Mutations in a minibinder designed against 2-hydroxymuconate tautomerase

The target was bacterial 2-hydroxymuconate tautomerase.

Target sequence: MPIIEFHLMEGRTAEQKRLLLSAVTDTVVDVLGVRPEQVRILIHNVTPEHFSMAGITAAERMASTPSSGLSGPASLKAAEKGDPQ

Starting binder sequence: SSSEEEYRELMRIIVGAGFFAVWLAQNGVPATPESVEEAYENMDFDDFVKLVADNFGYLPEDPDVRREVRLMLRAMRPVVLKRAARAEAAAAQ

Structure prediction before any mutation:
């Protein structure tokens, strides 16, 4: 009976977490055909000082967040239908 | 292996459907098949990428992240539509 563990950056409200947990549970039930009681999920909140990529913490990146300027699909439908990169 | 590919696809569906549900609720959008189709037509891809990326500490401009979110959108669509149809049918009872 597997456990799903999310490592999420801090900042979600309790309601956002509740919605996430509910939607993930329903999705697992629908896709795998398991009972809801078999779905166990943990959320680990991660502080920006405790997460790094390439040796740079999320806290350091937040202090110097670059502007987003990449060009791409305008909508979810366009992204779904776009050519594979 | 093929079982690893199936696991990745499952994770795409789970993560995608989860954060899509959060987005719908944040924007006051009911979970109906019509609303899901409308979100796919009109929601800004960059906004959904940012939602997912911020939660996991990824850079939303990273091409690998953006490609993974595109795969997520493709994998989750039939699941979110089916769930929305069930919810709408149940509400009509």
């Amino acid at each position: 009976m597997p456990i799903i563990e999310f490592h999420l950056m801090e900042g979600r409200t309790a309601e956002q977490k509740r919605l996430l947990l509910s939607a993930v549970t329903d999705t697992v039930v629908d896709v795998l055909g398991v009972r809801p009681e078999q779905v166990r999920i943990l959320i680990h909140n991660v502080t920006p000082e405790h997460f790094s990529m390439a040796g740079i913490t999320a806290a350091e990146r937040m202090a110097s967040t670059p502007s987003s300027g990449l060009s791409g699909p305008a909508s979810l439908k366009a992204a779904e239908k776009g050519d594979p990169q | 292996s093929s079982s690893e590919e199936e696991y990745r696809e499952l994770m795409r569906i789970i993560v995608g459907a989860g954060f899509f549900a959060v987005w719908l609720a944040q924007n006051g959008v009911p979970a109906t098949p019509e609303s899901v189709e409308e979100a796919y037509e009109n929601m800004d891809f960059d906004d959904f990428v940012k939602l997912v990326a911020d939660n996991f500490g990824y850079l939303p401009e990273d091409p690998d992240v953006r490609r993974e979110v595109r795969l997520m959108l493709r994998a989750m669509r039939p699941v979110v539509l089916k769930r929305a149809a069930r919810a709408e049918a149940a509400a009509a009872q």

All structures and binding effects described here were predicted by computation rather than measured.

The starting binder served as the reference for Val22Phe/Glu61Val. Binder Val22, in helix 1, rested against target Leu20, while loop residue Glu61 grazed target Pro66 and Leu70. Predicted binding was far weaker. The mutant could not be placed reliably on the target; a phenyl ring may have been too bulky beside Leu20, although the two mutations were not separated.

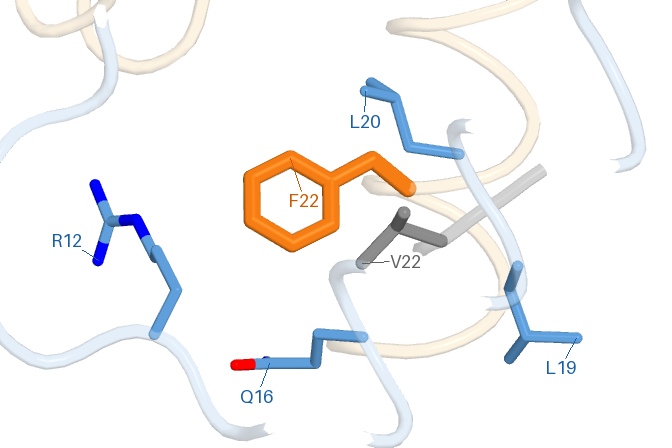
Val22Phe near target Arg12, Gln16, Leu19 and Leu20, with the old side chain gray, the new one orange and target residues blue. The close-ups each come from a single predicted structure, whose polar contacts are dashed; the description keeps to bonds found in a majority of the models.

Asn55Glu/Arg70Tyr altered helices 3 and 4. Asn55 paired its backbone with target Met9 and hydrogen-bonded to target Arg12, and Arg70 hydrogen-bonded to the backbone of target Ala79. The mutant ranked far worse. Glu55 kept the backbone pairing and formed a salt bridge with Arg12, but Tyr70 had no lasting contact and the binder shifted. The new charge pair apparently could not offset the other changes.

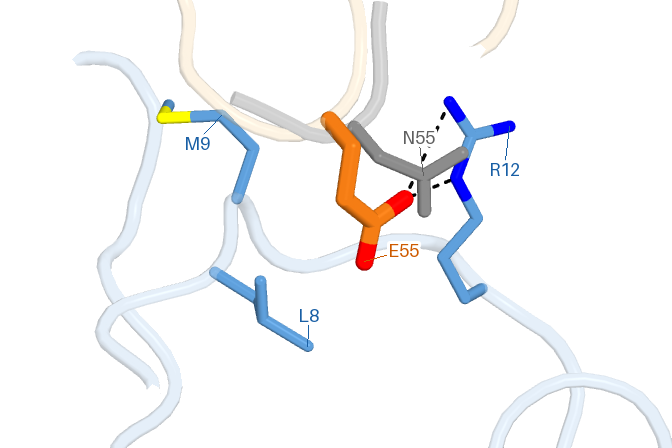
Asn55Glu beside target Leu8, Met9 and Arg12.

In Leu59Asp/Val79Ala, the original loop leucine lightly touched target Met53 and Arg61, and the helix 4 valine lay against target Val31. This mutant came out ahead in the prediction and became the reference. Asp59 made no persistent contact and Ala79 only brushed target Thr27. Elsewhere, binder Lys82 gained a salt bridge to target Asp30 and binder Val22 reached target Gln16, while binder Arg83 lost its hydrogen bond to Thr27. The smaller alanine may have let helix 4 settle against the target's acidic residues, or aspartate may have better suited an exposed loop.

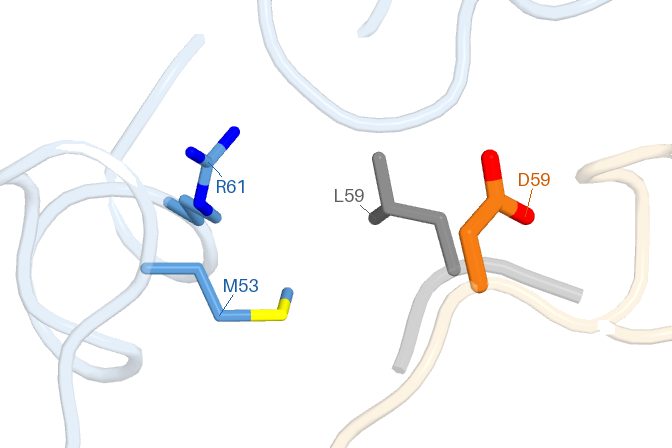
Leu59Asp beside target Met53 and Arg61.

Ile13His/Arg70Val replaced a helix 1 isoleucine at the edge of target Thr27 and Val31, and an arginine that now had no steady partner. The result was a predicted loss. His13 packed against Val31 in a shifted complex, and Val70 remained unengaged. Polar histidine may have fitted this partly hydrophobic edge less well.

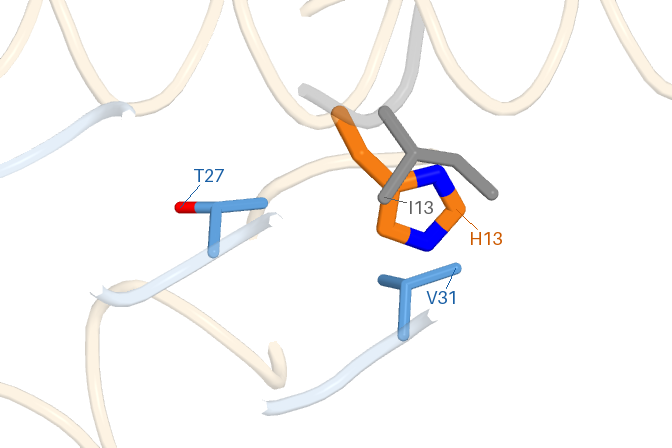
Ile13His beside target Thr27 and Val31.

Asn55Ile/Gly57Leu changed the asparagine bonded to target Met9 and Arg12, and a loop glycine that skimmed target Met9, Phe51 and Met53. It fell far behind in the prediction. Ile55 kept the backbone pairing but lost the Arg12 hydrogen bond, while Leu57 packed against target Met9, Phe51, Ala58 and Leu70. The binder moved and gained polar contacts elsewhere, which perhaps mattered less than asparagine's hydrogen bond or glycine's backbone freedom.

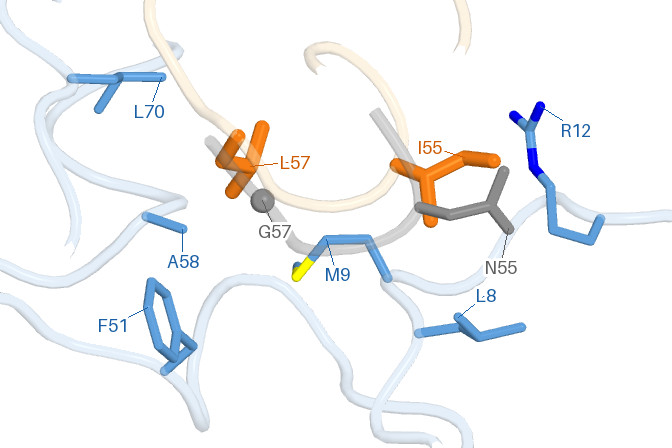
Asn55Ile/Gly57Leu with target Met9, Arg12, Phe51 and neighbors.

Asp54Glu/Arg83Gln involved a helix 3 aspartate that grazed target Met9, and a helix 4 arginine that lay on target Ala23 and formed a salt bridge with target Asp26. Predicted binding was weaker. Gln83 hydrogen-bonded to target Thr27, but the binder shifted, and both the Asp26 bridge and that from binder Lys82 to target Asp30 disappeared. Lost charge pairing was a likely cause.

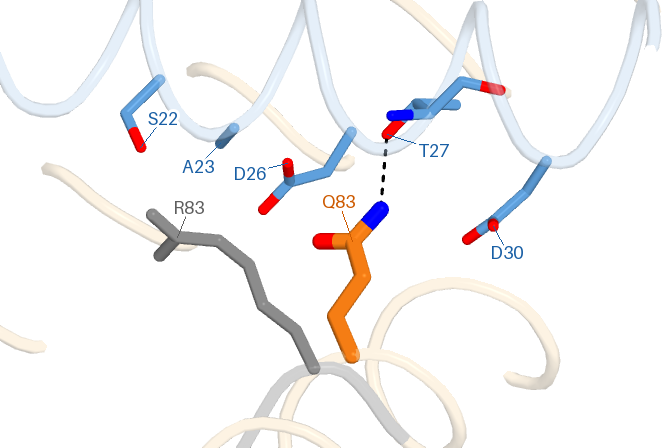
Arg83Gln beside target Ala23, Asp26, Thr27 and Asp30.

Asn55Asp/Gly57Leu returned to the asparagine at target Met9 and Arg12 and the glycine near target Phe51. The pair was predicted to destabilize the complex. In a shifted pose, Asp55 formed a salt bridge with Arg12, and Leu57 contacted target Met9, Phe51 and Ala58. The loss was smaller than with Asn55Ile/Gly57Leu, suggesting that a short polar side chain suited Arg12 better than a branched hydrophobic one.

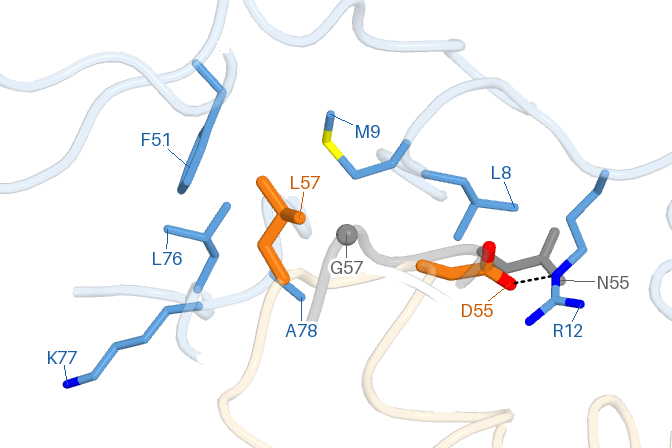
Asn55Asp/Gly57Leu with target Leu8, Met9, Arg12 and Phe51.

Asp54Tyr/Arg83Ile removed the aspartate bordering target Met9 and the arginine paired with target Asp26. A large predicted loss followed. Tyr54 stayed peripheral, and Ile83 lay against target Asp26 and Thr27 with no charge to offer. New backbone hydrogen bonds from binder Tyr40 and Met43 to the target loop at Leu76 and Lys77 apparently did not make up for the salt bridge.

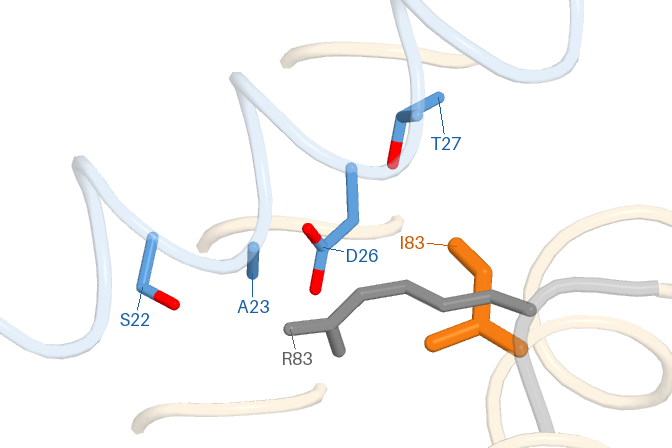
Arg83Ile beside target Ser22, Ala23, Asp26 and Thr27.

In Gly57Val/Arg70Ile, the glycine had only skimmed target Met9, Phe51 and Met53, and the arginine lacked a stable contact. The mutant ranked worse. Val57 packed against target Met9, Phe51 and Ala58, and Ile70 against target Ala79. These added contacts did not explain the result; the loop may have needed a conformation that glycine adopts more easily.

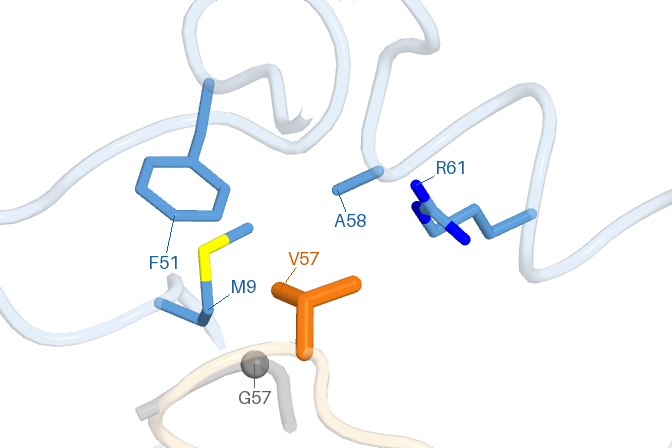
Gly57Val beside target Met9, Phe51, Ala58 and Arg61.

Asp54Trp/Asn55Gln changed adjacent residues, one grazing target Met9 and the other bonded to target Met9 and Arg12. It came out behind in the prediction. Trp54 reached target Met62 and the binder moved, while Gln55 kept the backbone pairing but lost the Arg12 hydrogen bond. Glutamine's extra methylene may have misplaced the amide.

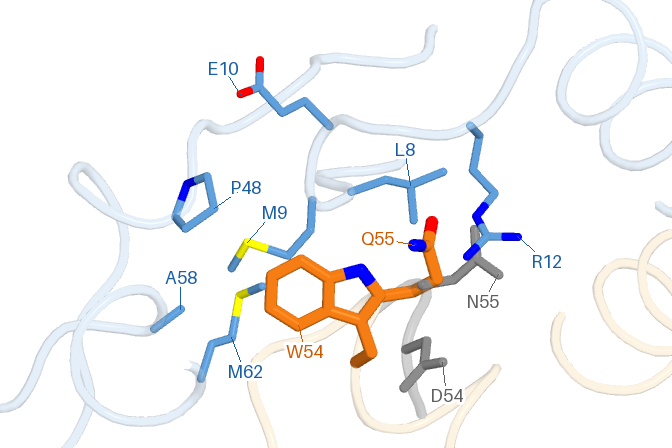
Asp54Trp/Asn55Gln with target Met9, Arg12, Met62 and neighbors.

Ile14Ser/Gly18Met fell within helix 1, where Ile14 packed against target Val24 and Val28 and Gly18 lay close to target Leu20, Ala23 and Val24. Predicted binding was much weaker, and no dependable binding mode emerged. Serine probably removed hydrophobic packing, and methionine may have crowded the closely apposed helices.

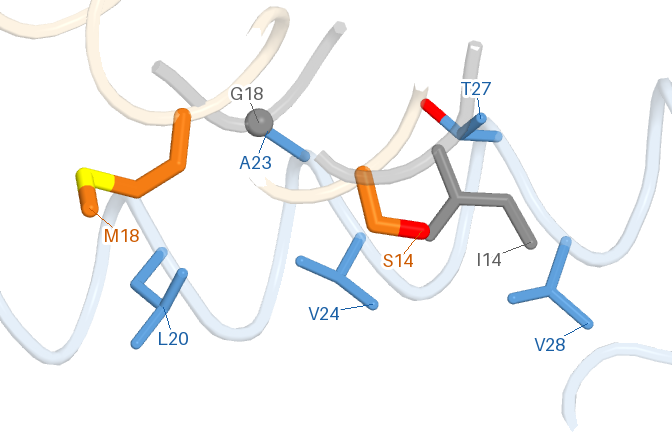
Ile14Ser/Gly18Met with target Leu20, Ala23, Val24, Thr27 and Val28.

Lys82Ala/Arg83Met replaced the salt-bridge partners of target Asp30 and Asp26, respectively. The mutant ranked worse. Ala82 lost contact, whereas Met83 lay across target Asp26, Thr27 and Asp30. Backbone bonds to target Leu76 and Lys77 appeared again, but neutral packing seemed a poor substitute for positive charge at the acidic patch.

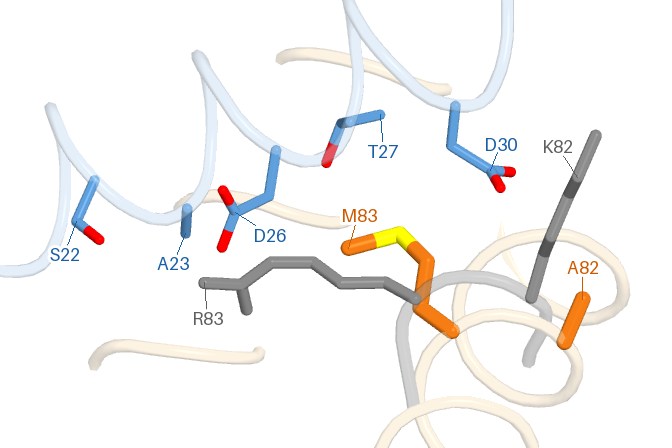
Lys82Ala/Arg83Met with target Ala23, Asp26, Thr27 and Asp30.

Gln26Met/Arg86Lys changed a glutamine that brushed target Gln16 and an arginine paired with target Asp30. Predicted binding was essentially unchanged, and the reference was retained. Despite a shift of the binder, Met26 remained marginal and Lys86 kept the salt bridge, suggesting that either positive side chain could serve there.

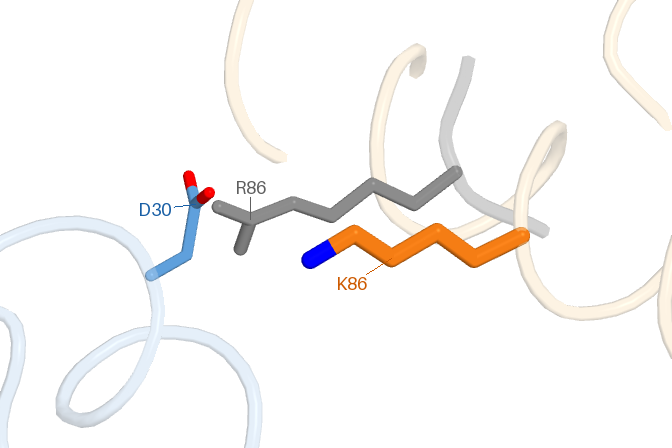
Arg86Lys beside target Asp30.

Ile14Glu/Ala79Lys altered the isoleucine resting on target Val24 and Val28 and the alanine near target Thr27. It was predicted to destabilize the complex greatly. No reliable pose was obtained. Burying a carboxylate against valines would probably be costly, and lysine may also have been too large at position 79.

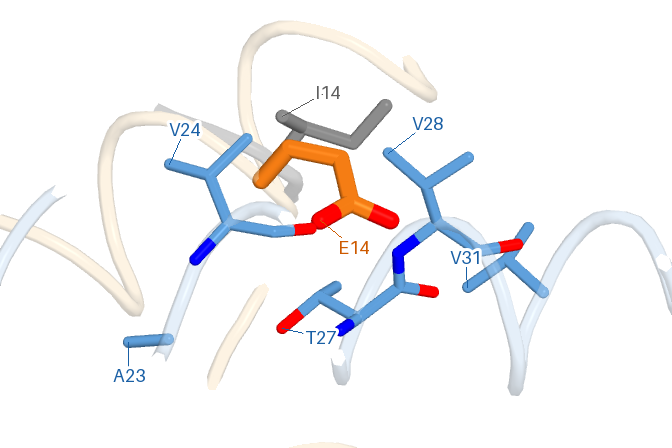
Ile14Glu, overlaid on the reference pose, near target Val24, Thr27, Val28 and Val31.

Asp54Leu/Arg83Glu again replaced the residues bordering target Met9 and bridging to target Asp26. This mutant ranked far worse. Leu54 remained marginal, and in the shifted complex Glu83 hydrogen-bonded to target Thr27 but sat close to target Asp30. Charge repulsion likely compounded the loss of the salt bridge, despite added backbone bonds to target Leu76 and Lys77.

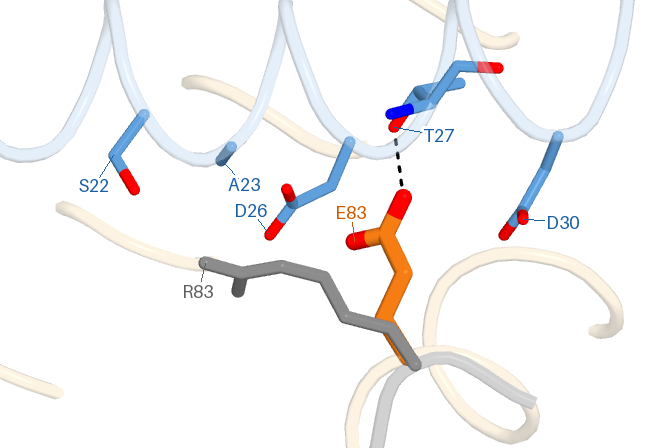
Arg83Glu beside target Ala23, Asp26, Thr27 and Asp30.

Asn55Val/Arg83Lys exchanged the polar partners of target Arg12 and Asp26. Predicted binding weakened. The binder shifted, with Lys83 preserving the Asp26 salt bridge and Val55 packing against target Leu8 and Arg12. The missing hydrogen bond to Arg12 was a plausible cause, although lysine also lacked arginine's contact with target Ala23.

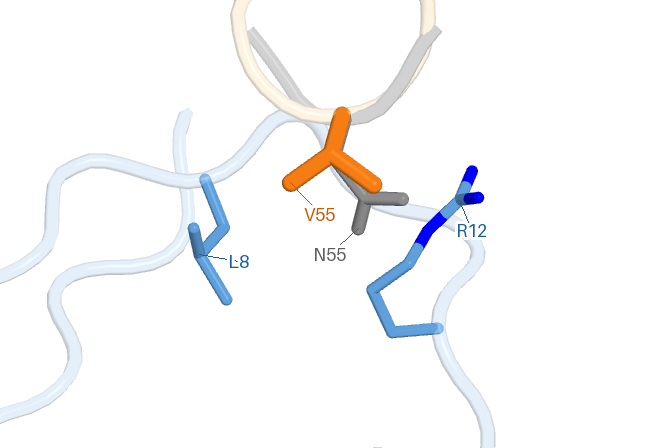
Asn55Val beside target Leu8 and Arg12.

Asn55Phe/Gly57Glu substituted the asparagine bonded to target Met9 and Arg12 and the glycine near target Phe51. The outcome was a predicted loss. Phe55 spread over target Leu8, Arg12 and Gln16, Glu57 contacted target Met9, Phe51 and Ala58, and the binder moved. Larger side chains again added contacts, but may have disturbed the local geometry.

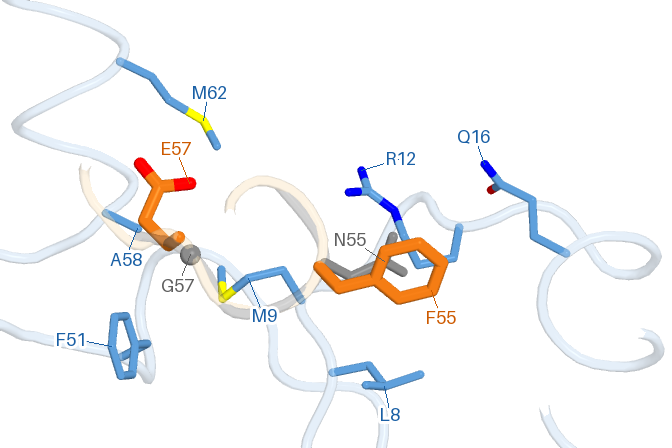
Asn55Phe/Gly57Glu with target Leu8, Met9, Arg12, Gln16 and Phe51.

In Leu10Phe/Arg83Met, the helix 1 leucine had packed against target Val31 and Leu32, and the arginine had paired with target Asp26. The mutant came out behind in the prediction. Phe10 additionally reached target Val28 in a shifted pose, while Met83 touched target Asp26 and Thr27 without a salt bridge. The lost charge probably contributed, leaving the effect of phenylalanine uncertain.

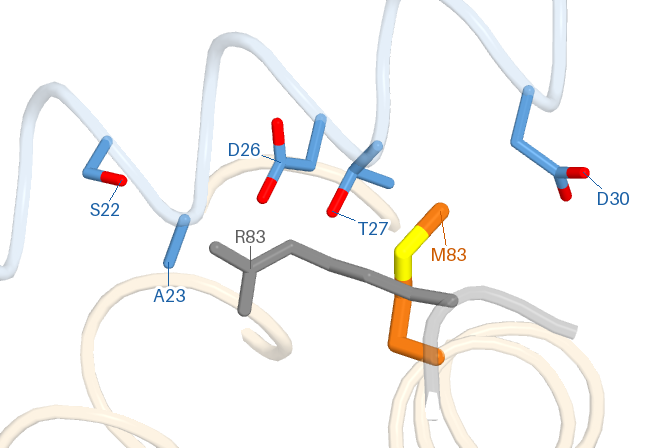
Arg83Met beside target Ala23, Asp26, Thr27 and Asp30.

Val15Thr/Leu51Phe changed a helix 1 valine that grazed target Phe6 and a helix 3 leucine with no lasting target contact. Predicted binding was stronger, and the mutant became the reference. Thr15 packed against Phe6, while binder Phe51 stayed off the interface. The binder shifted, so that its Val22 reached target Leu19, its Gln26 hydrogen-bonded to target Gln16, and its Tyr58 met target Phe51. Repacking within the binder may have improved the fit, but neither mutation was tested alone.

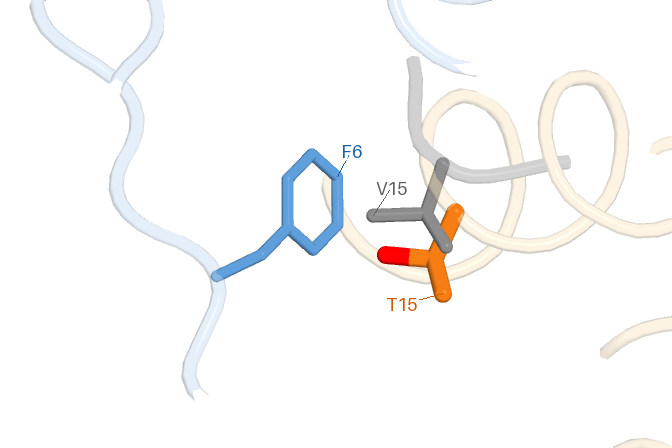
Val15Thr beside target Phe6.

The best design overall carried Val15Thr/Leu51Phe/Leu59Asp/Val79Ala. It ranked far better than the starting binder, and its interface was predicted with confidence.

Final binder sequence: SSSEEEYRELMRIITGAGFFAVWLAQNGVPATPESVEEAYENMDFDDFVKFVADNFGYDPEDPDVRREVRLMLRAMRPAVLKRAARAEAAAAQ

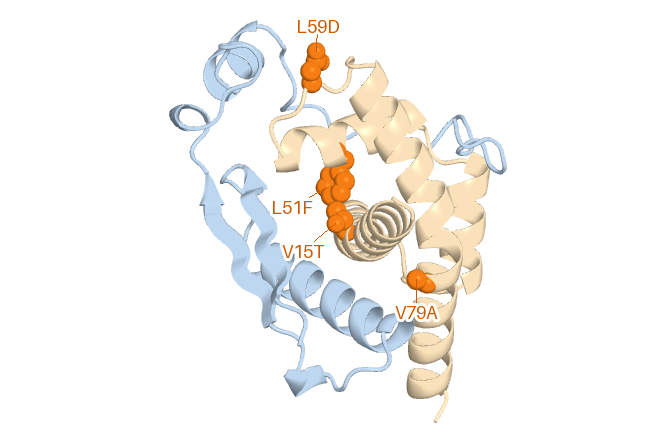
The final complex, with the target pale blue, the binder pale orange and side chains differing from the start as orange spheres.

The predictions favored a largely hydrophobic face on binder helix 1, with Leu10 on target Val31 and Leu32, Ile14 on target Val24 and Val28, and Phe19 and Val22 around target Leu20. On the target strand, they favored binder Thr15 and Phe56 against Phe6, and the short amide of binder Asn55, which hydrogen-bonded to target Arg12 while its backbone paired with target Met9. Target Asp26 and Asp30 were best matched by positive side chains at binder positions 82, 83 and 86, with lysine or arginine tolerated at 86.

Mutants fared worse in the predictions when they made binder position 14 polar, enlarged positions 18, 22 or 57, replaced Asn55, or removed the positive charge at 83, although each such change came with a second mutation. Added contacts alone were a poor guide. The predicted gains came from changes at the margins of the interface or away from it, which left the main hydrophobic and charged residues in place.